User: What surface does this nanobody cover on its target, an AraC effector-binding domain-containing protein?

Target: MGYVIEMIETEEQPTLIMKAITPVGDLPKILGKAFGDIIGYIMELGEQPIGPAFVGYFNMDMEKLEVEIGFPVSKELPGKGEILAGHIPAGKQVTCMYKGPYMEMPPAYEAITDWMKENGHTPKGVVYEFYYNSPEEVPESELLTKIVFLVA

Starting binder: QVQLQESGGGLVMTGGSLRLSCAVSGRISSTYVVAWFRQAPGKEREFVSGMSWSSGSSYSADSVKDRFTISRDKTKNTVYLQMNSLKPEDTAVYYCAAAESVLPPLAIYDGTYDYWGQGTQVTVSS

A model of the two together, with the target as the first chain:
Amino acid sequence: MGYVIEMIETEEQPTLIMKAITPVGDLPKILGKAFGDIIGYIMELGEQPIGPAFVGYFNMDMEKLEVEIGFPVSKELPGKGEILAGHIPAGKQVTCMYKGPYMEMPPAYEAITDWMKENGHTPKGVVYEFYYNSPEEVPESELLTKIVFLVA
Amino acid sequence: QVQLQESGGGLVMTGGSLRLSCAVSGRISSTYVVAWFRQAPGKEREFVSGMSWSSGSSYSADSVKDRFTISRDKTKNTVYLQMNSLKPEDTAVYYCAAAESVLPPLAIYDGTYDYWGQGTQVTVSS
């Protein structure tokens, strides 16, 4: 039942992304389209993502949720239309690699929050989730999701 | 698209039990999440318990996790909330809600859910 939580310092990570401001109820449709469009564009460029699909949450206003949706890439690549060159900033992160069903993730978020308080880390208000596989590929017990809090 | 209908509410004494049912009609796929929310008079609607339709994996709010159990019967297309050791503060209208897919940090927010039942009243008397 323990979660592996750690603080790391990272270099800036180039990405290709789409940005959205949306009511939370619309987010699943937006994600599906965005992931498909971005991966298709990466392939058109003759490139490959170097890591998993991700969502970055920049607020928690469920009527106007601000997100970045994308893939990490090995170098800065040009945008096209709604697909933008972006980055995950360099700096301190508190991370947890979660294995299991999405429905059972709330305790992991609670554990990370408690861990940050106990270890003196101040969250910046930005959280990323990296999806290493999907429910279409594996049973829910085998889902791998990395949770990343940007911290000061 | 799904439609949801709650039943099983009523009046019960403190310490008693009730089982709520949520009949699901329409097409429900393996990615669906079904949850129970409740709203007491004058309060915000709050998350009670939720589950993955396919696996039965579940999460319940701390205030009820030792007393309430969510389950489902796929053959009857029905989700249940077994409520034990009921208290007056459990008095509320209980709503069944569903979404086709739910991102991990968002499962406890009512705005995440696209489909809602009409609600069923639970009243716990002392």
């Amino acid at each position: 039942m323990g979660y592996v939580i750690e603080m790391i310092e990272t270099e800036e990570q180039p990405t290709l992304i789409m940005k959205a401001i949306t009511p939370v109820g619309d987010l699943p449709k937006i994600l599906g389209k965005a992931f498909g469009d971005i991966i298709g564009y990466i392939m058109e460029l003759g490139e490959q993502p170097i890591g998993p699909a991700f969502v970055g949450y920049f607020n928690m206003d469920m009527e106007k949720l601000e997100v970045e949706i994308g893939f990490p890439v090995s170098k800065e690549l040009p945008g096209k239309g709604e697909i933008l060159a972006g980055h995950i900033p360099a700096g301190k992160q508190v991370t947890c690699m979660y294995k299991g069903p999405y429905m059972e993730m709330p305790p992991a978020y609670e554990a990370i929050t408690d861990w940050m308080k106990e270890n003196g880390h101040t969250p910046k208000g930005v959280v990323y989730e990296f999806y290493y596989n999907s429910p279409e590929e594996v049973p829910e017990s085998e889902l791998l999701t990395k949770i990343v809090f940007l911290v000061a | 698209q799904v439609q949801l209908q709650e039943s099983g509410g009523g009046l019960v004494m403190t310490g008693g039990s009730l089982r709520l049912s949520c009949a699901v009609s329409g097409r429900i796929s393996s990615t669906y999440v079904v949850a129970w929310f409740r709203q007491a008079p004058g309060k915000e609607r709050e998350f009670v318990s939720g589950m993955s339709w396919s696996s039965g994996s579940s999460y319940s709010a701390d205030s009820v996790k030792d007393r309430f159990t969510i389950s489902r019967d796929k053959t009857k297309n029905t989700v249940y909330l077994q409520m034990n050791s009921l208290k007056p503060e459990d008095t509320a209208v209980y709503y069944c809600a569903a979404a086709e897919s739910v991102l991990p940090p968002l499962a406890i927010y009512d705005g995440t859910y696209d489909y809602w039942g009409q609600g069923t009243q639970v009243t716990v008397s002392s």

Reply: It covers a largely hydrophobic patch of helices, strands and loops. Numbering each chain sequentially, the binder's CDR3 lies against target Val24, Tyr57, Met62, Met103 and Glu129. Its CDR2 rests along the target's Pro101 to Pro107 stretch and hydrogen-bonds to target Glu110 and Glu140. All structures and effects of swaps here are computed, not measured.

User: Is binding unaffected by methionine in place of binder Gly50, arginine in place of Ser52 and leucine in place of Pro104?

Reply: No, predicted binding drops sharply, and no reliable complex emerges. Originally, binder Gly50 grazes target Met103, Ser52 hydrogen-bonds to target Glu140, and Pro104 nestles against target Tyr102, Met105, Glu129 and Tyr131. Larger side chains may crowd these sites. The starting sequence remains the working design.

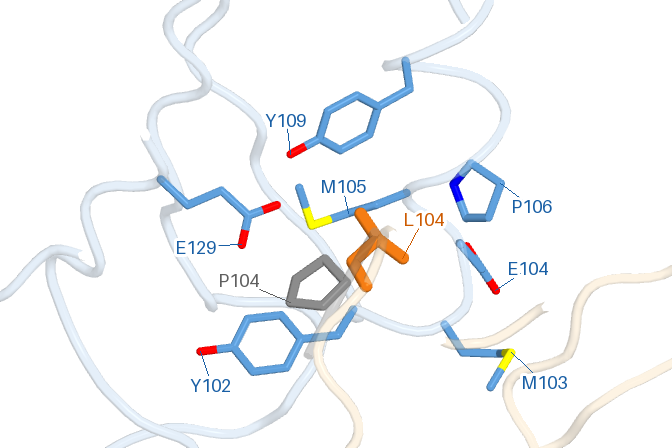
Leucine in place of binder Pro104, overlaid on the earlier pose near target Tyr102 and Met105, with the old side chain gray, the new orange and target residues blue. These views use one predicted model apiece and draw its polar contacts as dashes; a bond that most other predictions lack is treated as absent in the text.

User: Would asparagine in place of binder Tyr113 hurt the grip?

Reply: Yes, it is expected to weaken binding greatly. The tyrosine only brushes target Met103, yet the variant cannot be placed confidently. Contacts don't explain this; perhaps the ring supports CDR3's shape.

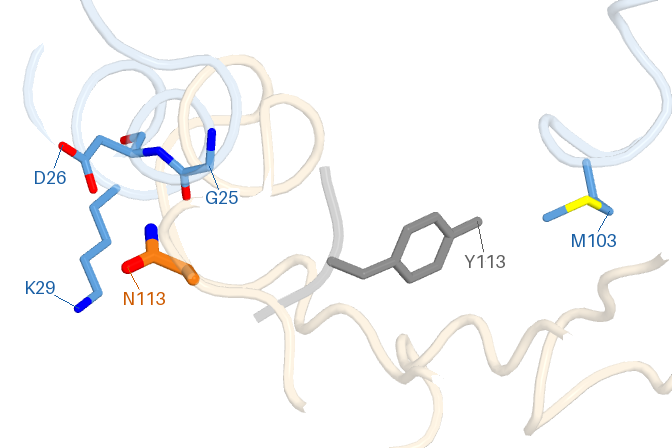
Asparagine in place of binder Tyr113, overlaid on the earlier pose near target Gly25 and Met103.

User: Evaluate arginine in place of binder Pro105, phenylalanine in place of Leu106 and glutamine in place of Gly111: better, worse or equivalent?

Reply: A better binder, by prediction, and the new working design. Binder Arg105 keeps proline's contacts with target Tyr57 and Tyr109, and packs against Met60 and Val127 instead of Glu129. Binder Phe106 retains target Val24 and Met62 and adds Tyr57, Met60 and Leu65. Binder Gln111 trades a backbone hydrogen bond with target Gly25 for contact with Met62. Fuller hydrophobic packing probably helps, though no single swap can be credited.

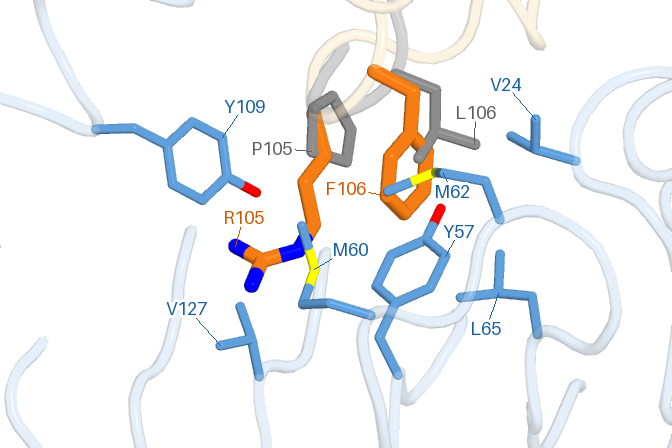
Phenylalanine and arginine in place of binder Leu106 and Pro105, near target Tyr57, Met60 and Met62.

User: Does it hurt or help to put lysine in place of binder Gly50, leucine in place of Ser58 and leucine in place of Arg105?

Reply: It hurts predicted binding badly, leaving no dependable pose. Binder Gly50 and Ser58 both skim target Met103, while Arg105 reaches target Tyr57 and Met60. Burying lysine's charge or losing arginine's reach could be responsible.

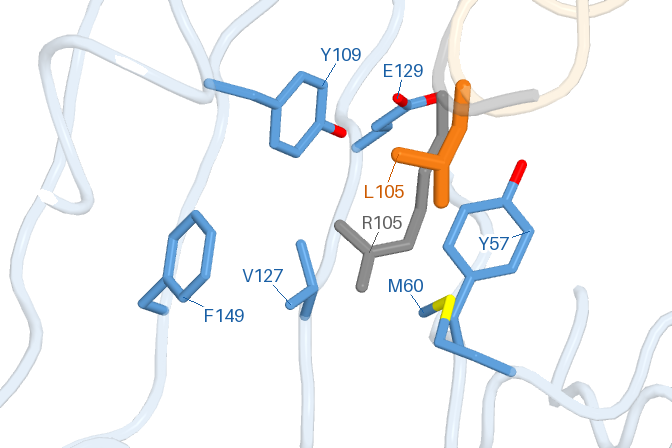
Leucine in place of binder Arg105, near target Tyr57, Met60 and Tyr109.

User: I'm curious whether alanine in place of binder Ser57 holds the target more firmly than the working design does.

Reply: Yes, far more firmly in the prediction, so it is carried forward. Both side chains lie against target Pro101 and Glu104, so contacts alone don't explain the gain. A methyl group may suit the proline ring better than a partly buried hydroxyl.

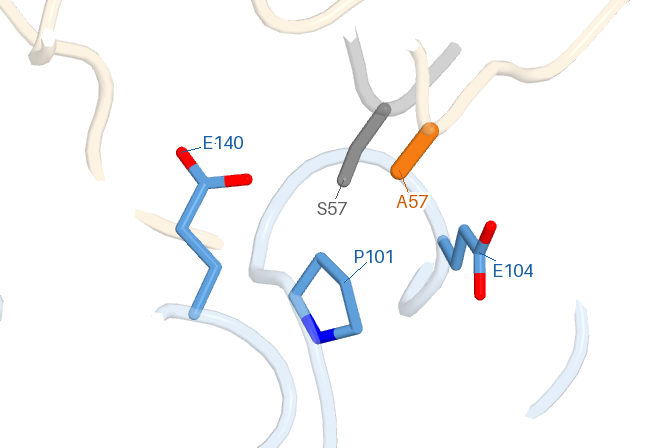
Alanine in place of binder Ser57, near target Pro101 and Glu104.

User: Is binding unchanged with valine in place of binder Ala57, tyrosine in place of Ser58 and tyrosine in place of Pro104?

Reply: No, computed binding falls steeply. Binder positions 57 and 58 keep their neighbours. Binder Tyr104 holds target Tyr102 and gains Met103 but loses Met105, Glu129 and Tyr131, suggesting it fits proline's niche poorly. Binder Arg105 gains a salt bridge to target Glu129 but loses its backbone hydrogen bond there.

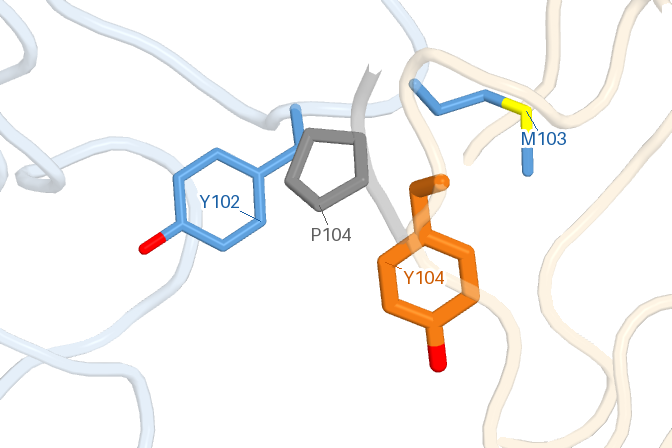
Tyrosine in place of binder Pro104, near target Tyr102 and Met103, with the old binder overlaid on the new pose.

User: Would serine in place of binder Ala57, with leucine in place of Thr112, loosen the grip?

Reply: Yes, modelled binding weakens. Binder Ser57 still meets target Pro101 and Glu104, while Leu112 grazes target Val24, as threonine does, and also Gly25. CDR3 contacts shift too, gaining target Pro28 but losing Leu31, Val127 and Tyr131. This fits a preference for alanine at 57, though the step doesn't isolate it.

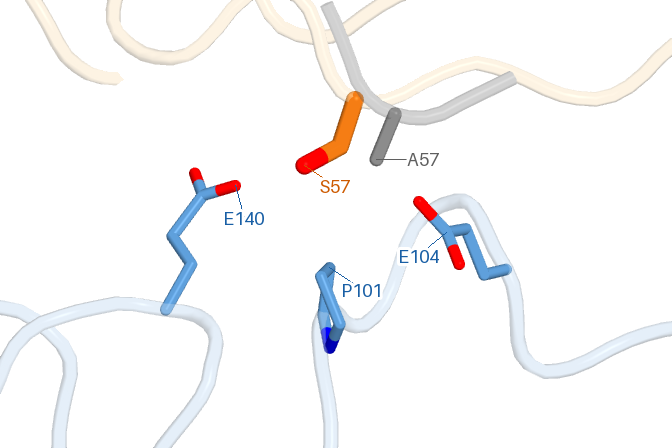
Serine in place of binder Ala57, near target Pro101 and Glu104.

User: Is arginine in place of binder Tyr59 better, worse or equivalent?

Reply: A much worse binder is predicted, with no trustworthy placement. The tyrosine lies across target Met103, Pro106 and Pro107, a nonpolar surface that likely suits an aromatic ring better than a flexible, charged chain.

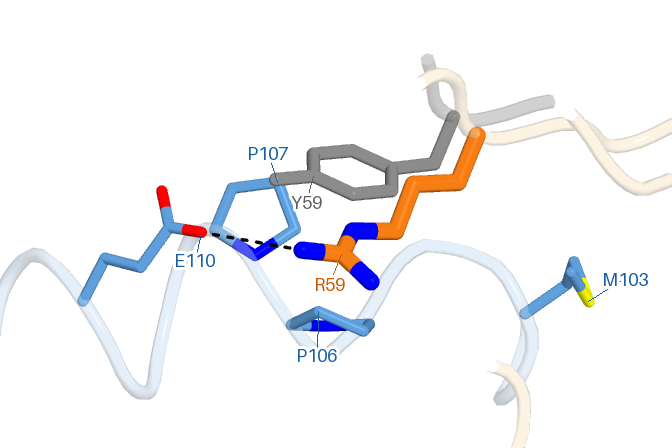
Arginine in place of binder Tyr59, near target Met103, Pro106 and Pro107.

User: Say whether proline in place of binder Ile108 hurts or helps.

Reply: It hurts greatly, according to the prediction. Isoleucine leans on target Pro106, whereas proline makes no lasting contact. Binder Pro104 also loses target Tyr131, and binder Arg105 its backbone hydrogen bond to target Glu129, suggesting that proline distorts the loop.

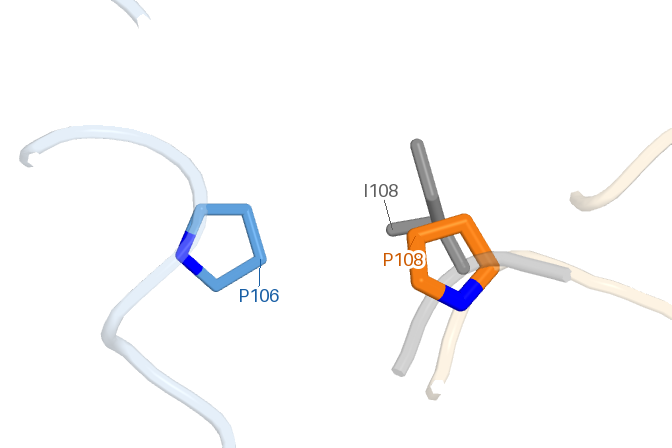
Proline in place of binder Ile108, near target Pro106.

User: Is the target held more firmly with valine in place of binder Gly50, alanine in place of Ser54 and methionine in place of Ile108?

Reply: No, the expected hold is far weaker. Binder Val50 presses on target Met103, Ala54 loses serine's faint touch on target Glu140, and Met108 keeps target Pro106. Meanwhile, binder Tyr59 loses target Met103, and binder Ser52 its hydrogen bond to target Glu140. Bulk at 50 may displace CDR2.

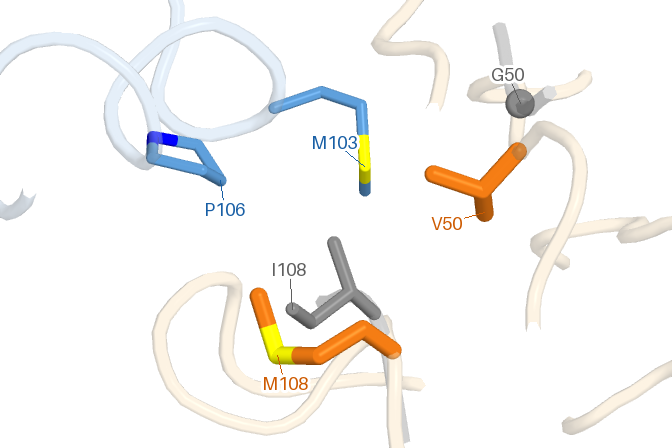
Methionine and valine in place of binder Ile108 and Gly50, near target Met103 and Pro106.

User: Is it true that glycine in place of binder Ser58 and glutamine in place of Arg105 leave binding unaffected?

Reply: No, predicted binding drops a long way. Binder position 58 makes little contact either way. Glutamine keeps target Tyr109 but lacks arginine's contacts with target Tyr57, Met60, Val127 and Glu129, so it may be too short. Glycine could also loosen CDR2.

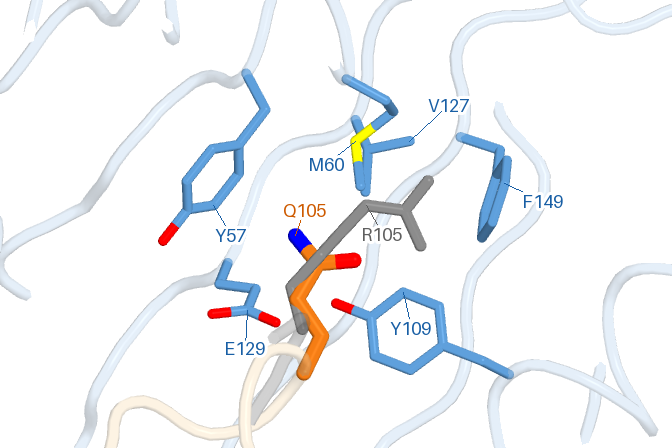
Glutamine in place of binder Arg105, near target Tyr57, Tyr109 and Glu129.

User: Would serine in place of binder Thr31 hurt the grip?

Reply: No, binding is expected to hold about steady. Neither residue touches the target consistently, so the lost methyl probably matters little. The working design keeps threonine.

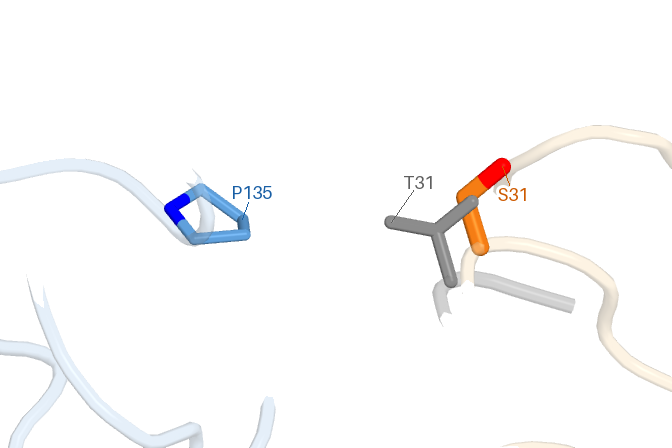
Serine in place of binder Thr31, shown with target Pro135.

User: Evaluate arginine in place of binder Gly50, asparagine in place of Ala107 and phenylalanine in place of Tyr113.

Reply: A far worse binder, as modelled, with no settled pose. Binder Ala107 rests on target Met103, which the other two original residues lightly touch. Larger, polar groups at 50 and 107 may be unwelcome around that greasy side chain.

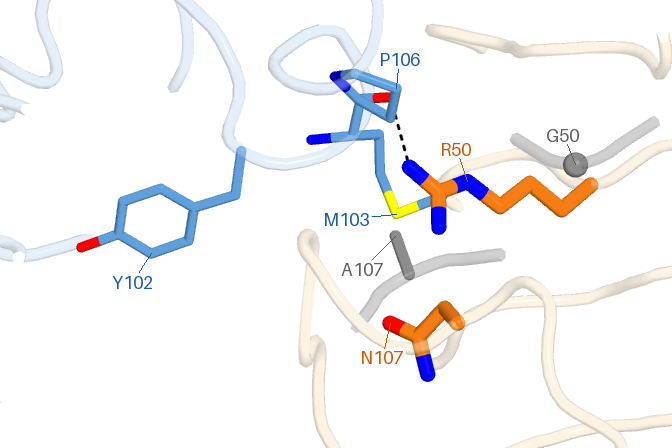
Arginine and asparagine in place of binder Gly50 and Ala107, near target Met103 and Pro106.

User: Do tryptophan in place of binder Ser30, aspartate in place of Ser55 and arginine in place of Ser101 hurt or help?

Reply: They hurt computed binding severely, and no convincing complex forms. Binder Ser55 hydrogen-bonds to target Glu140, which aspartate would plausibly repel. Binder Ser30 and Ser101 only skirt target Glu140 and Pro28, respectively, but added bulk there could contribute.

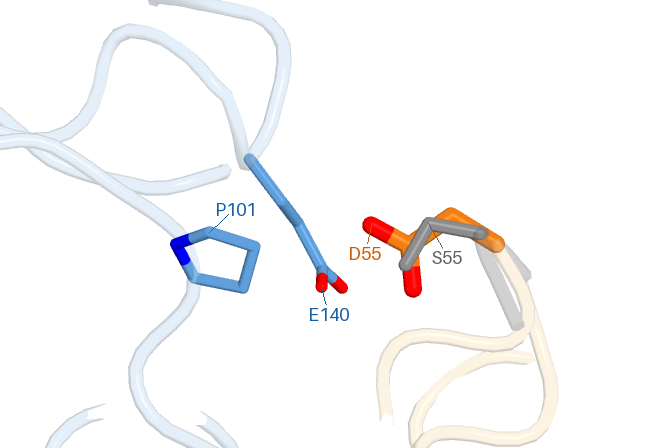
Aspartate in place of binder Ser55, near target Pro101 and Glu140.

User: I wonder whether proline in place of binder Ala107 and alanine in place of Thr112 give a firmer hold.

Reply: Yes, a firmer hold is predicted, and both swaps are kept. Binder Pro107 retains target Met103 and adds Pro106, while binder Ala112 settles against target Val24, which threonine scarcely reaches. Binder Val33 replaces Phe47 against target Met103, and binder Arg105 loses target Val127. Closer nonpolar packing or a stiffer loop may explain the joint gain.

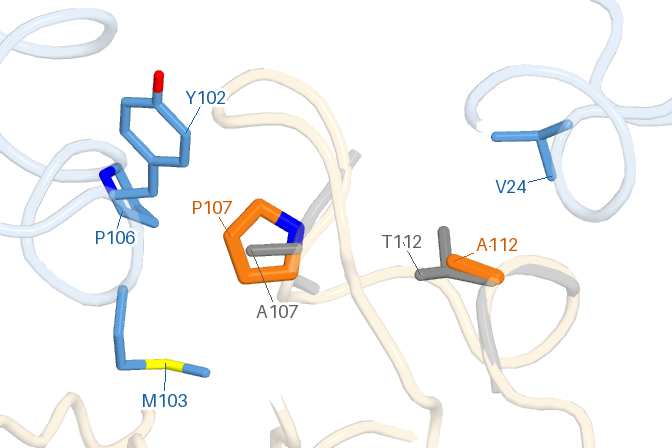
Proline and alanine in place of binder Ala107 and Thr112, near target Val24, Met103 and Pro106.

User: Which design is best overall, and what does this target want?

Reply: The best carries Ala57, Arg105, Phe106, Pro107, Gln111 and Ala112. It has a confidently modelled interface and is predicted to bind far better than the start.

Final binder: QVQLQESGGGLVMTGGSLRLSCAVSGRISSTYVVAWFRQAPGKEREFVSGMSWSSGASYSADSVKDRFTISRDKTKNTVYLQMNSLKPEDTAVYYCAAAESVLPRFPIYDQAYDYWGQGTQVTVSS

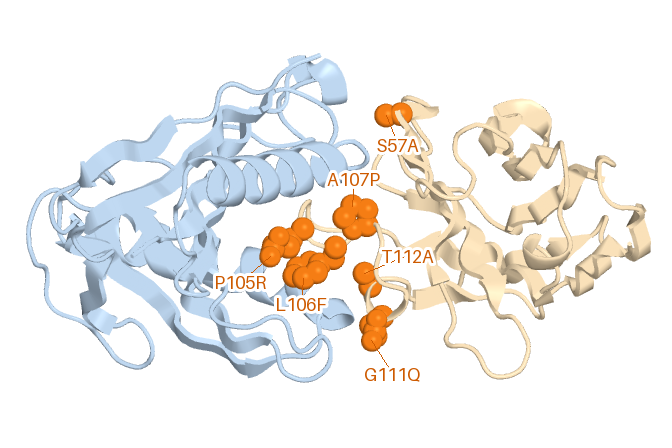
The whole final complex, with the target pale blue, the binder pale orange and side chains that differ from the start as orange spheres.

The predictions favor a CDR3 that fills the hydrophobic patch: compact Pro104, long Arg105 and aromatic Phe106, the latter two against target Tyr57 and Met60. Nonpolar binder Pro107 and Ile108 cover target Pro106, and small Ala112 meets target Val24. In CDR2, they favor alanine at 57, tyrosine at 59, and serines at 52, 54 and 55 to hydrogen-bond with target Glu140.

They disfavor arginine at binder position 59, proline at 108 and asparagine at 113. Enlarging binder Gly50 or Pro104, shortening Arg105, or placing an acid beside target Glu140 also looks risky, though those swaps appear only in combination with others.